How does a small protein hold on to a surface that is greasy in the middle and crowded with positive charge around it? That is the problem this site poses. Oily side chains want to be covered by other oily side chains, while the lysines and arginines beside them want acids or hydrogen-bonding partners. A binder has to offer both, each in the right place.

The target is a 3CxxC-type domain-containing protein from a teleost fish, possibly one domain of it. The binder is a minibinder of 70 residues. Everything here is computed, not measured: the effect of each sequence change is inferred from how a structure prediction model scores the interface.

The target's sequence: MALEVWTKNFEDTIEENEIEDSWSIVFDDTIVPDQPEGGWKQFISGAFARFMCSKCRRTWPSKRVMVVFHMRRWTEEKCGKVKVRRYRQKCKRCVECNMEEPRFKQENIVVLLEKLVAKILVKCYNQQQDEKNIPFQLDGRIDGPHEAAHCEACQQGICRQVTTGSNQQD

The starting binder's sequence: QNYRDMSPEEQAEYDRREDEESEKFETLYLSVFKEWKEGRKIGKPEEWLPAFQELNRELFGEESVYVPKQ

Here is the predicted structure of the unmutated complex.
Amino acid sequence: MALEVWTKNFEDTIEENEIEDSWSIVFDDTIVPDQPEGGWKQFISGAFARFMCSKCRRTWPSKRVMVVFHMRRWTEEKCGKVKVRRYRQKCKRCVECNMEEPRFKQENIVVLLEKLVAKILVKCYNQQQDEKNIPFQLDGRIDGPHEAAHCEACQQGICRQVTTGSNQQD
Amino acid sequence: QNYRDMSPEEQAEYDRREDEESEKFETLYLSVFKEWKEGRKIGKPEEWLPAFQELNRELFGEESVYVPKQ
Repeated sequence: MALEVWTKNFEDTIEENEIEDSWSIVFDDTIVPDQPEGGWKQFISGAFARFMCSKCRRTWPSKRVMVVFHMRRWTEEKCGKVKVRRYRQKCKRCVECNMEEPRFKQENIVVLLEKLVAKILVKCYNQQQDEKNIPFQLDGRIDGPHEAAHCEACQQGICRQVTTGSNQQD
Repeated sequence: QNYRDMSPEEQAEYDRREDEESEKFETLYLSVFKEWKEGRKIGKPEEWLPAFQELNRELFGEESVYVPKQ
């Protein structure tokens, strides 16, 4: 269900940007921020989303839900793939509760994918040919190592989180 | 004051304020994005781009600033 919405909008955005290579997108909670596999590029963005506690049904918004994208283009095969990890949050009210998945409005998914495809054009289509000589379009903050603590801190609800104003943090 | 230390009434007010603030920023963000996309359709692609870029910078940081390839 959710993946179908992401896939359709991603394909539309790829087409709008006149990218002729075949691109696919999947969810993958195993990717690690700032540790892409060899040959993969990264884009991390915050986004608006909403959560609901499966235990007490409390809902809360977040202005900066962390979304991690790892992207790779296979130039000879004329294809590409994106792996998406959407970070979860847990209820501030409940003592023992689940990490809940974010719920995005379609419009926010569209915005994220527009930003993602713009980064794909920079990182996969220009960097592939001039990686050593593309300093102006390369965001150095993306290449910095990130600690697994980003994920763990979100899991603990005490993180230096991508999101602020979340109901998860006091 | 921690959320769990609040009374139920204080928790409800906290949640209401967070909802209101988040909705305000989300609505602004999406409306600027919509205007920018509509501008592209009528031949004015750069009309709302600076506003969209500034919102991305303010909300999500410099890494998230949208930069079209043109």

On the target, the greasy patch centers on Phe48, Val110 and Val111. Around it lie Arg50, Arg58, Lys63, Arg64, Lys92, Arg93, Lys105 and Lys115, with a small acidic corner at Glu16 and Glu114. The binder lays its first helix across this, with Phe25, Tyr29 and Phe33 over the grease and acids such as Asp15, Asp19 and Glu21 facing the arginines and lysines. This is our first incumbent, and each candidate is compared with the incumbent of its moment.

The first candidate carries three edits, Y29F, L30I and E62P. In the incumbent, the binder's Tyr29 lies against the target's Phe48 and Val111 and hydrogen-bonds to Lys115. Leu30, next to it, rests on Glu107 and Asn108, while Glu62, in the tail loop, has no steady contact. Effect on affinity, Y29F with L30I and E62P: predicted detrimental. Phe29 keeps the greasy contacts and adds the target's Phe136, but without a hydroxyl it can't hydrogen-bond to Lys115. That may be part of the cost, though three edits came together. The incumbent stays.

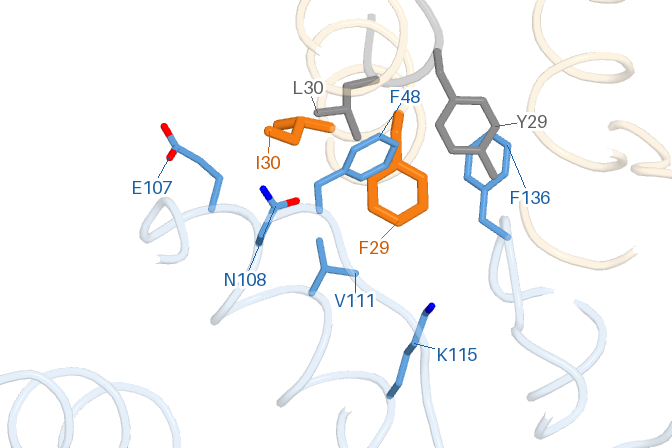
Y29F and L30I, with the old side chains in gray, the new ones in orange and the target's Phe48, Glu107, Asn108, Val111, Lys115 and Phe136 in blue. In every panel, a dashed line is a polar contact in that particular model; the text goes by what most predictions agree on, which may be fewer bonds.

Next come E21K, S22A and L59H. The binder's Glu21 forms a salt bridge with the target's Lys63, and Ser22 sits against Pro61. Leu59, on the second helix, covers Phe48, and its backbone hydrogen-bonds to Arg64. The predicted outcome of E21K, S22A and L59H is a loss of binding to the target. Ala22 still meets Pro61, but Lys21 and His59 have no steady contact. A lysine facing Lys63 puts like charge against like, which probably hurts, but the trio doesn't say how much each edit matters. The incumbent stays.

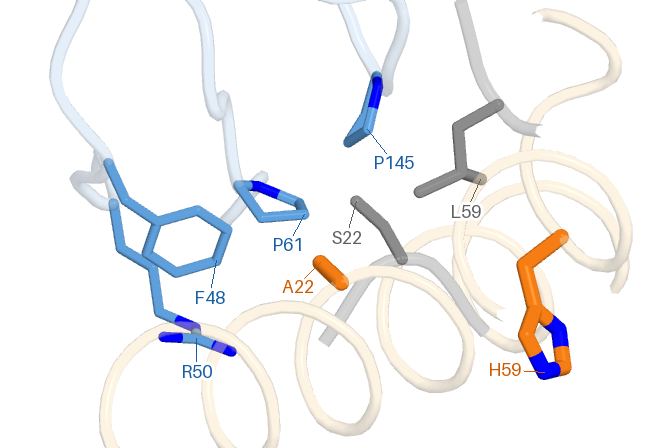
S22A and L59H, shown with the target's Phe48, Arg50, Pro61 and Pro145.

Now R4Y, E21R and Y29E. The binder's Arg4, near the front end, hydrogen-bonds through its side chain to the backbone of the target's Lys92 and Cys94 and leans on Val95. Glu21 and Tyr29 are as before, on Lys63 and on the Phe48, Val111 and Lys115 cluster. The R4Y, E21R, Y29E variant is a drop, predicted to bind the target much worse. Tyr4 finds Lys92 and His150 instead, Arg21 finds nothing steady, and Glu29 pairs with Arg64. That new salt bridge probably doesn't repay the loss of an aromatic ring from the greasy patch. Again, the edits can't be separated.

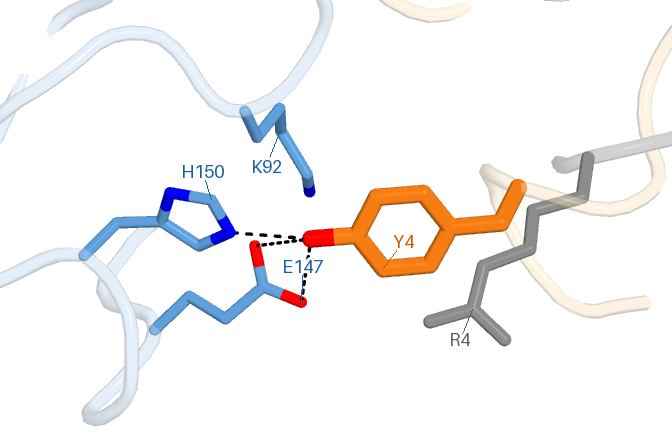
R4Y, shown with the target's Lys92, Glu147 and His150.

The next candidate has a single edit, S22F. The incumbent's Ser22 is a small polar residue on the first helix, touching only the target's Pro61. Re S22F on this binder: it is predicted to bind the target more tightly. Phe22 now reaches Phe48, Ala49, Arg50, Pro61, Ser62 and Lys63, and the binder's Glu23 picks up a salt bridge with Arg50. The likely reason is size: a large ring covers surface that serine leaves open. With only one edit, the credit is clear. S22F is carried forward, and this is the new incumbent.

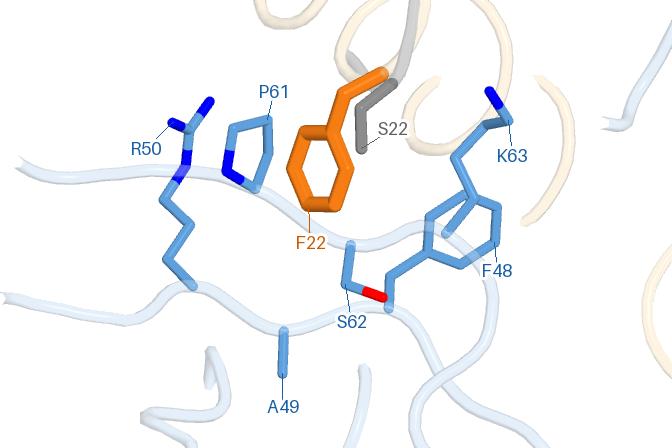
S22F, shown with the target's Phe48, Ala49, Arg50, Pro61, Ser62 and Lys63.

On that background come R4Q, P50R and G61D. Arg4 still holds the backbone of the target's Lys92 and Cys94, and now lies along Arg93 and Val95. Pro50, at the start of the second helix, touches Ile134, and Gly61 only grazes Arg64. R4Q, P50R and G61D together leave the predicted hold of the binder on the target, versus the incumbent, about as it was. Gln4 keeps the backbone hydrogen bonds and adds one at Arg93, Asp61 forms a salt bridge with Arg64, and Arg50 loses Ile134. Glutamine is polar enough to do arginine's backbone work, which may be why the swap is tolerated. The incumbent stays.

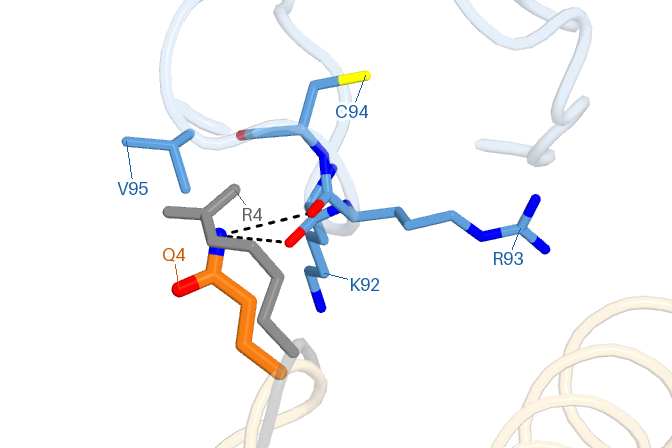
R4Q, shown with the target's Lys92, Arg93, Cys94 and Val95.

Then F25W, alone. The binder's Phe25 lies against the target's Phe48, Lys63, Leu138 and Ile142. Effect on affinity, F25W: none expected, or very little. Trp25 gives up Leu138 and Ile142 but keeps Phe48 and Lys63. Presumably one aromatic ring can stand in for another here. With no gain, the edit is not carried forward.

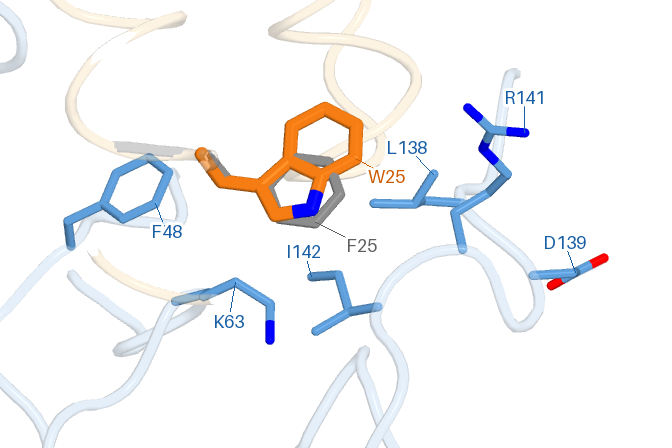
F25W, shown with the target's Phe48, Lys63, Leu138, Asp139, Arg141 and Ile142.

L28F, F33M and P50R are next. Leu28 has only a marginal contact with the target's Leu138. Phe33 is buried against Val110, Val111 and Glu114, and Pro50 is on Ile134. The predicted outcome of L28F, F33M and P50R is a loss of binding to the target. Met33 keeps only Val111, while Phe28 and Arg50 hold nothing steadily. Losing the ring at position 33 is a plausible cause, since P50R has already appeared in a trio that cost nothing, but L28F isn't ruled out. The incumbent stays.

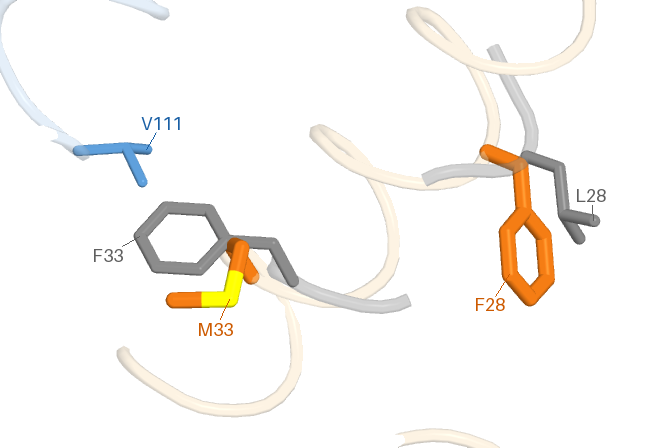
L28F and F33M, shown with the target's Val111.

Here is E18Q, Y29D and P50I. Glu18 sits against the target's Pro61, Tyr29 holds Phe48, Val111 and Lys115, and Pro50 meets Ile134. The E18Q, Y29D, P50I variant is a drop, predicted to bind the target worse. Gln18 stays on Pro61, Ile50 loses Ile134, and Asp29 touches Phe48 and Gln137 but neither Val111 nor Lys115. The whole binder also settles differently. A short, charged side chain is a poor match for a greasy patch, which may be the main trouble. The incumbent stays.

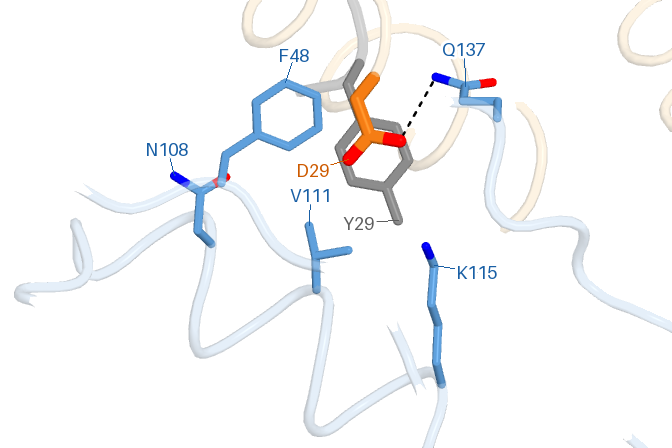
Y29D, shown with the target's Phe48, Asn108, Val111, Lys115 and Gln137.

Now Y3R, E18T and R57Y. The binder's Tyr3 hydrogen-bonds to the target's Arg58, lies over Arg58, Lys92 and Arg93, and hydrogen-bonds to Glu147 through its backbone. Glu18 is on Pro61, and Arg57 has no steady contact. Re Y3R, E18T and R57Y on this binder: it is predicted to bind the target far more loosely. Thr18 keeps Pro61 and Tyr57 remains idle, but Arg3 now sits close to Arg58 and Arg93. Repulsion between like charges is the likely reason, though the edits were not tried apart.

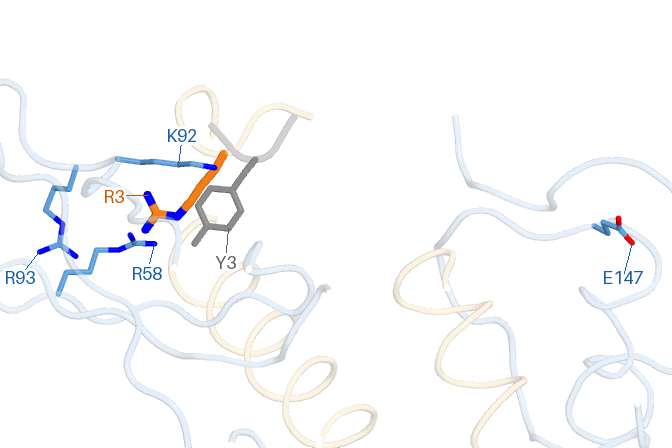
Y3R, shown with the target's Arg58, Lys92, Arg93 and Glu147.

E21Q, F25M and L28W follow. Glu21 is paired with the target's Lys63, Phe25 covers Phe48, Lys63, Leu138 and Ile142, and Leu28 grazes Leu138. E21Q, F25M and L28W leave the predicted hold of the binder on the target, versus the incumbent, looser. Gln21 makes only a fleeting contact with Lys63, Met25 keeps Phe48 and Lys63, and Trp28 reaches Phe136. Glutamine has no charge to offer a lysine, which may account for some of the loss. The incumbent stays.

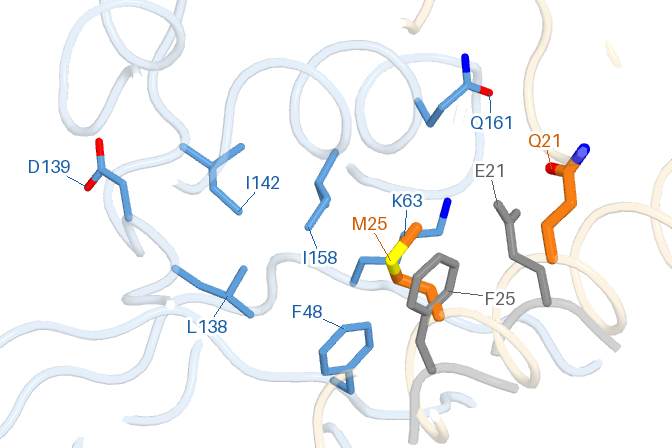
E21Q and F25M, shown with the target's Phe48, Lys63, Leu138, Asp139, Ile142, Ile158 and Gln161.

Consider D19E, E23V and L55F. Asp19 and Glu23 both form salt bridges with the target's Arg50, and Leu55, on the second helix, touches Phe136. Effect on affinity, D19E with E23V and L55F: predicted detrimental. Glu19 keeps its salt bridge, Val23 makes only a faint contact with Arg50, and Phe55 loses Phe136. Valine can't pair with an arginine, so E23V is a reasonable suspect, but L55F may share the blame.

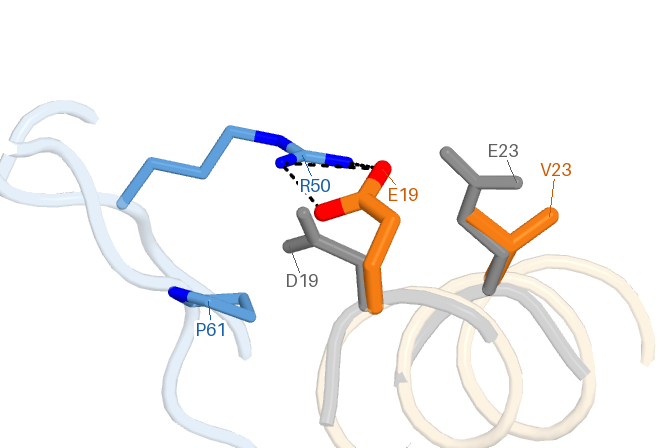
D19E and E23V, shown with the target's Arg50 and Pro61.

Next, R40K, L55I and V67I. The binder's Arg40, far along the first helix, hydrogen-bonds to the target's Asn17 and forms a salt bridge with Glu114. Leu55 is on Phe136, and Val67 lightly brushes Gln128, Gln129 and Asp130. The predicted outcome of R40K, L55I and V67I is a loss of binding to the target. None of the three new residues keeps a steady contact. Lysine has arginine's charge but fewer hydrogen-bonding groups, which may be why it lets go here. The incumbent stays.

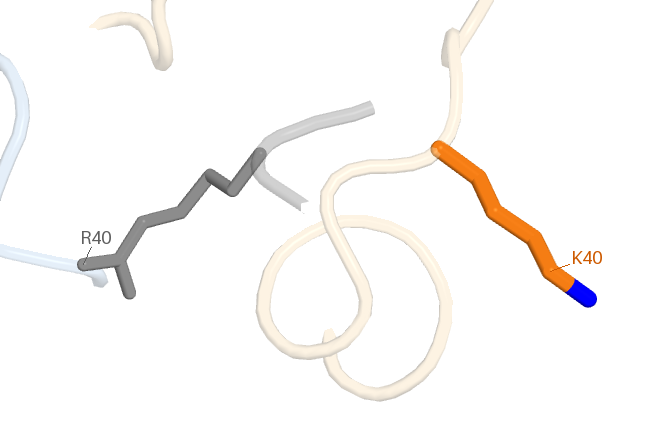
R40K, with no target residue close enough to be drawn.

G61D now comes back, this time by itself. Gly61 only grazes the target's Arg64. The G61D variant is a drop, predicted to bind the target worse. Asp61 has no steady contact, and elsewhere Phe33 loses Val110 and Arg40 loses Glu114. Why the edit costs something alone, yet nothing overall in the earlier trio, the contacts don't explain.

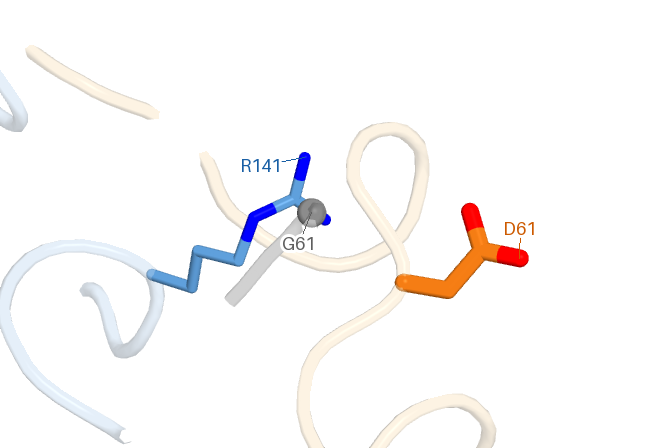
G61D, shown with the target's Arg141.

F33P, E58W and L59D come next. Phe33 is on the target's Val110, Val111 and Glu114. Glu58 touches Leu138, and Leu59 covers Phe48 and Ile142, with its backbone hydrogen-bonded to Arg64. Re F33P, E58W and L59D on this binder: it is predicted to bind the target far more loosely. Pro33 touches nothing steadily, Asp59 hardly meets Arg64, and the binder sits differently, although Trp58 gains Gly46, Lys63 and Arg64. Proline tends to disrupt a helix, so F33P is a likely contributor.

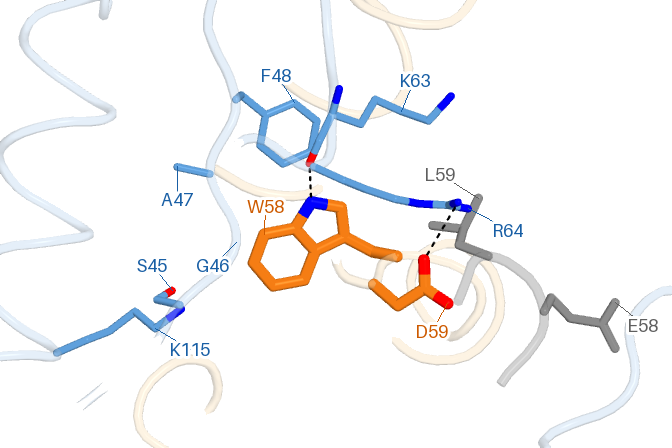
E58W and L59D, shown with the target's Ser45, Gly46, Ala47, Phe48, Lys63, Arg64 and Lys115.

Now P50R, G61D and S64F. Pro50 is on the target's Ile134, Gly61 grazes Arg64, and Ser64, in the tail loop, has only passing contact with Lys119 and Gln129. P50R, G61D and S64F together leave the predicted hold of the binder on the target, versus the incumbent, tighter. Arg50 and Asp61 do little, but Phe64 lies against Lys115, and nearby Val67 meets Leu121 and Lys69 pairs with Glu18. The new ring may help the tail settle. S64F is the likeliest source, as the other two were in the neutral trio, but it was never tried alone. All three edits are carried forward with S22F.

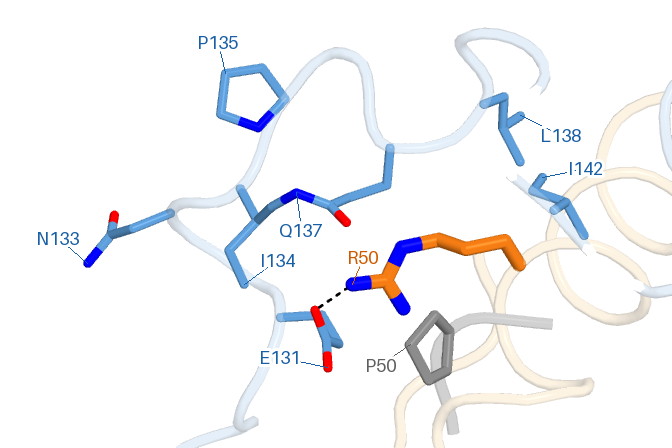
P50R, shown with the target's Glu131, Asn133, Ile134, Pro135, Gln137, Leu138 and Ile142.

Against this incumbent come D15L, L30Q and F52Q. Asp15 forms a salt bridge with the target's Arg58, Leu30 rests on Glu107 and Asn108, and Phe52 makes slight contact with Val111. Effect on affinity, D15L with L30Q and F52Q: predicted strongly detrimental. Leu15 still lies on Arg58 but can't pair with its charge, which is probably a real cost. Gln30 keeps Glu107 and hydrogen-bonds to Asn108, and Gln52 holds nothing. The incumbent stays.

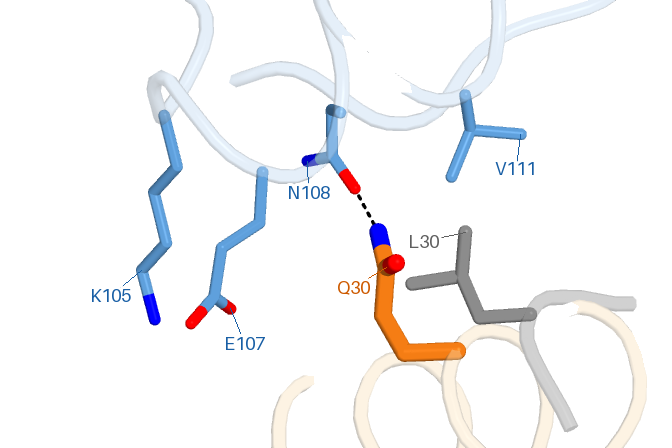
L30Q, shown with the target's Lys105, Glu107, Asn108 and Val111.

That leaves the incumbent as the overall best: the starting binder plus S22F, P50R, G61D and S64F, predicted to bind far better than the start.

The final binder's sequence: QNYRDMSPEEQAEYDRREDEEFEKFETLYLSVFKEWKEGRKIGKPEEWLRAFQELNRELFDEEFVYVPKQ

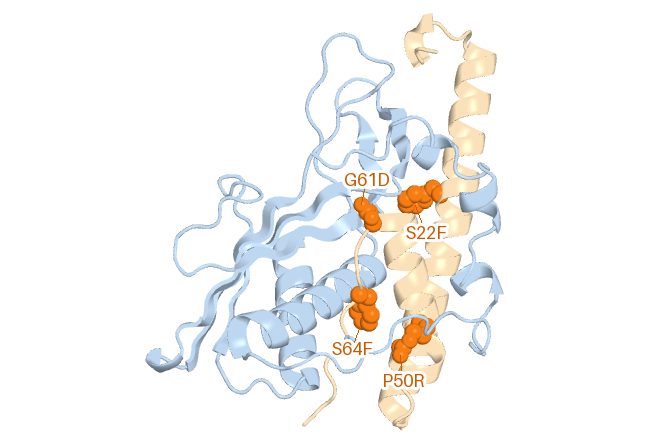
The whole final complex, with the target in pale blue, the binder in pale orange and the side chains that differ from the start as orange spheres.

So what does this target want? The predictions favor aromatic rings along the binder's first helix. Position 22 wants a large one, the clearest lesson here because S22F was tested alone. Position 25 accepts Phe or Trp. Position 29 appears to want Tyr, ring and hydroxyl both, since Phe, Glu and Asp all came in losing groups. Position 33 seems to want Phe, as Met and Pro did too. On the second helix, Leu59 looks worth keeping over His or Asp, and in the tail a Phe at 64 probably helps.

Around the grease, the predictions favor acids at 15, 21 and 23, facing Arg58, Lys63 and Arg50, and Arg at 40 for the target's own acids. Tyr3 suits its cluster of positive charge, and position 4 needs a side chain that can reach the target's backbone, as Arg and Gln both do. Position 50 seems forgiving, while G61D depends on its company.

What to avoid, then, is positive charge at 3 or 21, acids at 29 and proline at 33. Most of these cautions come from edits made together, so they are good first guesses, still to be tested one at a time and at the bench.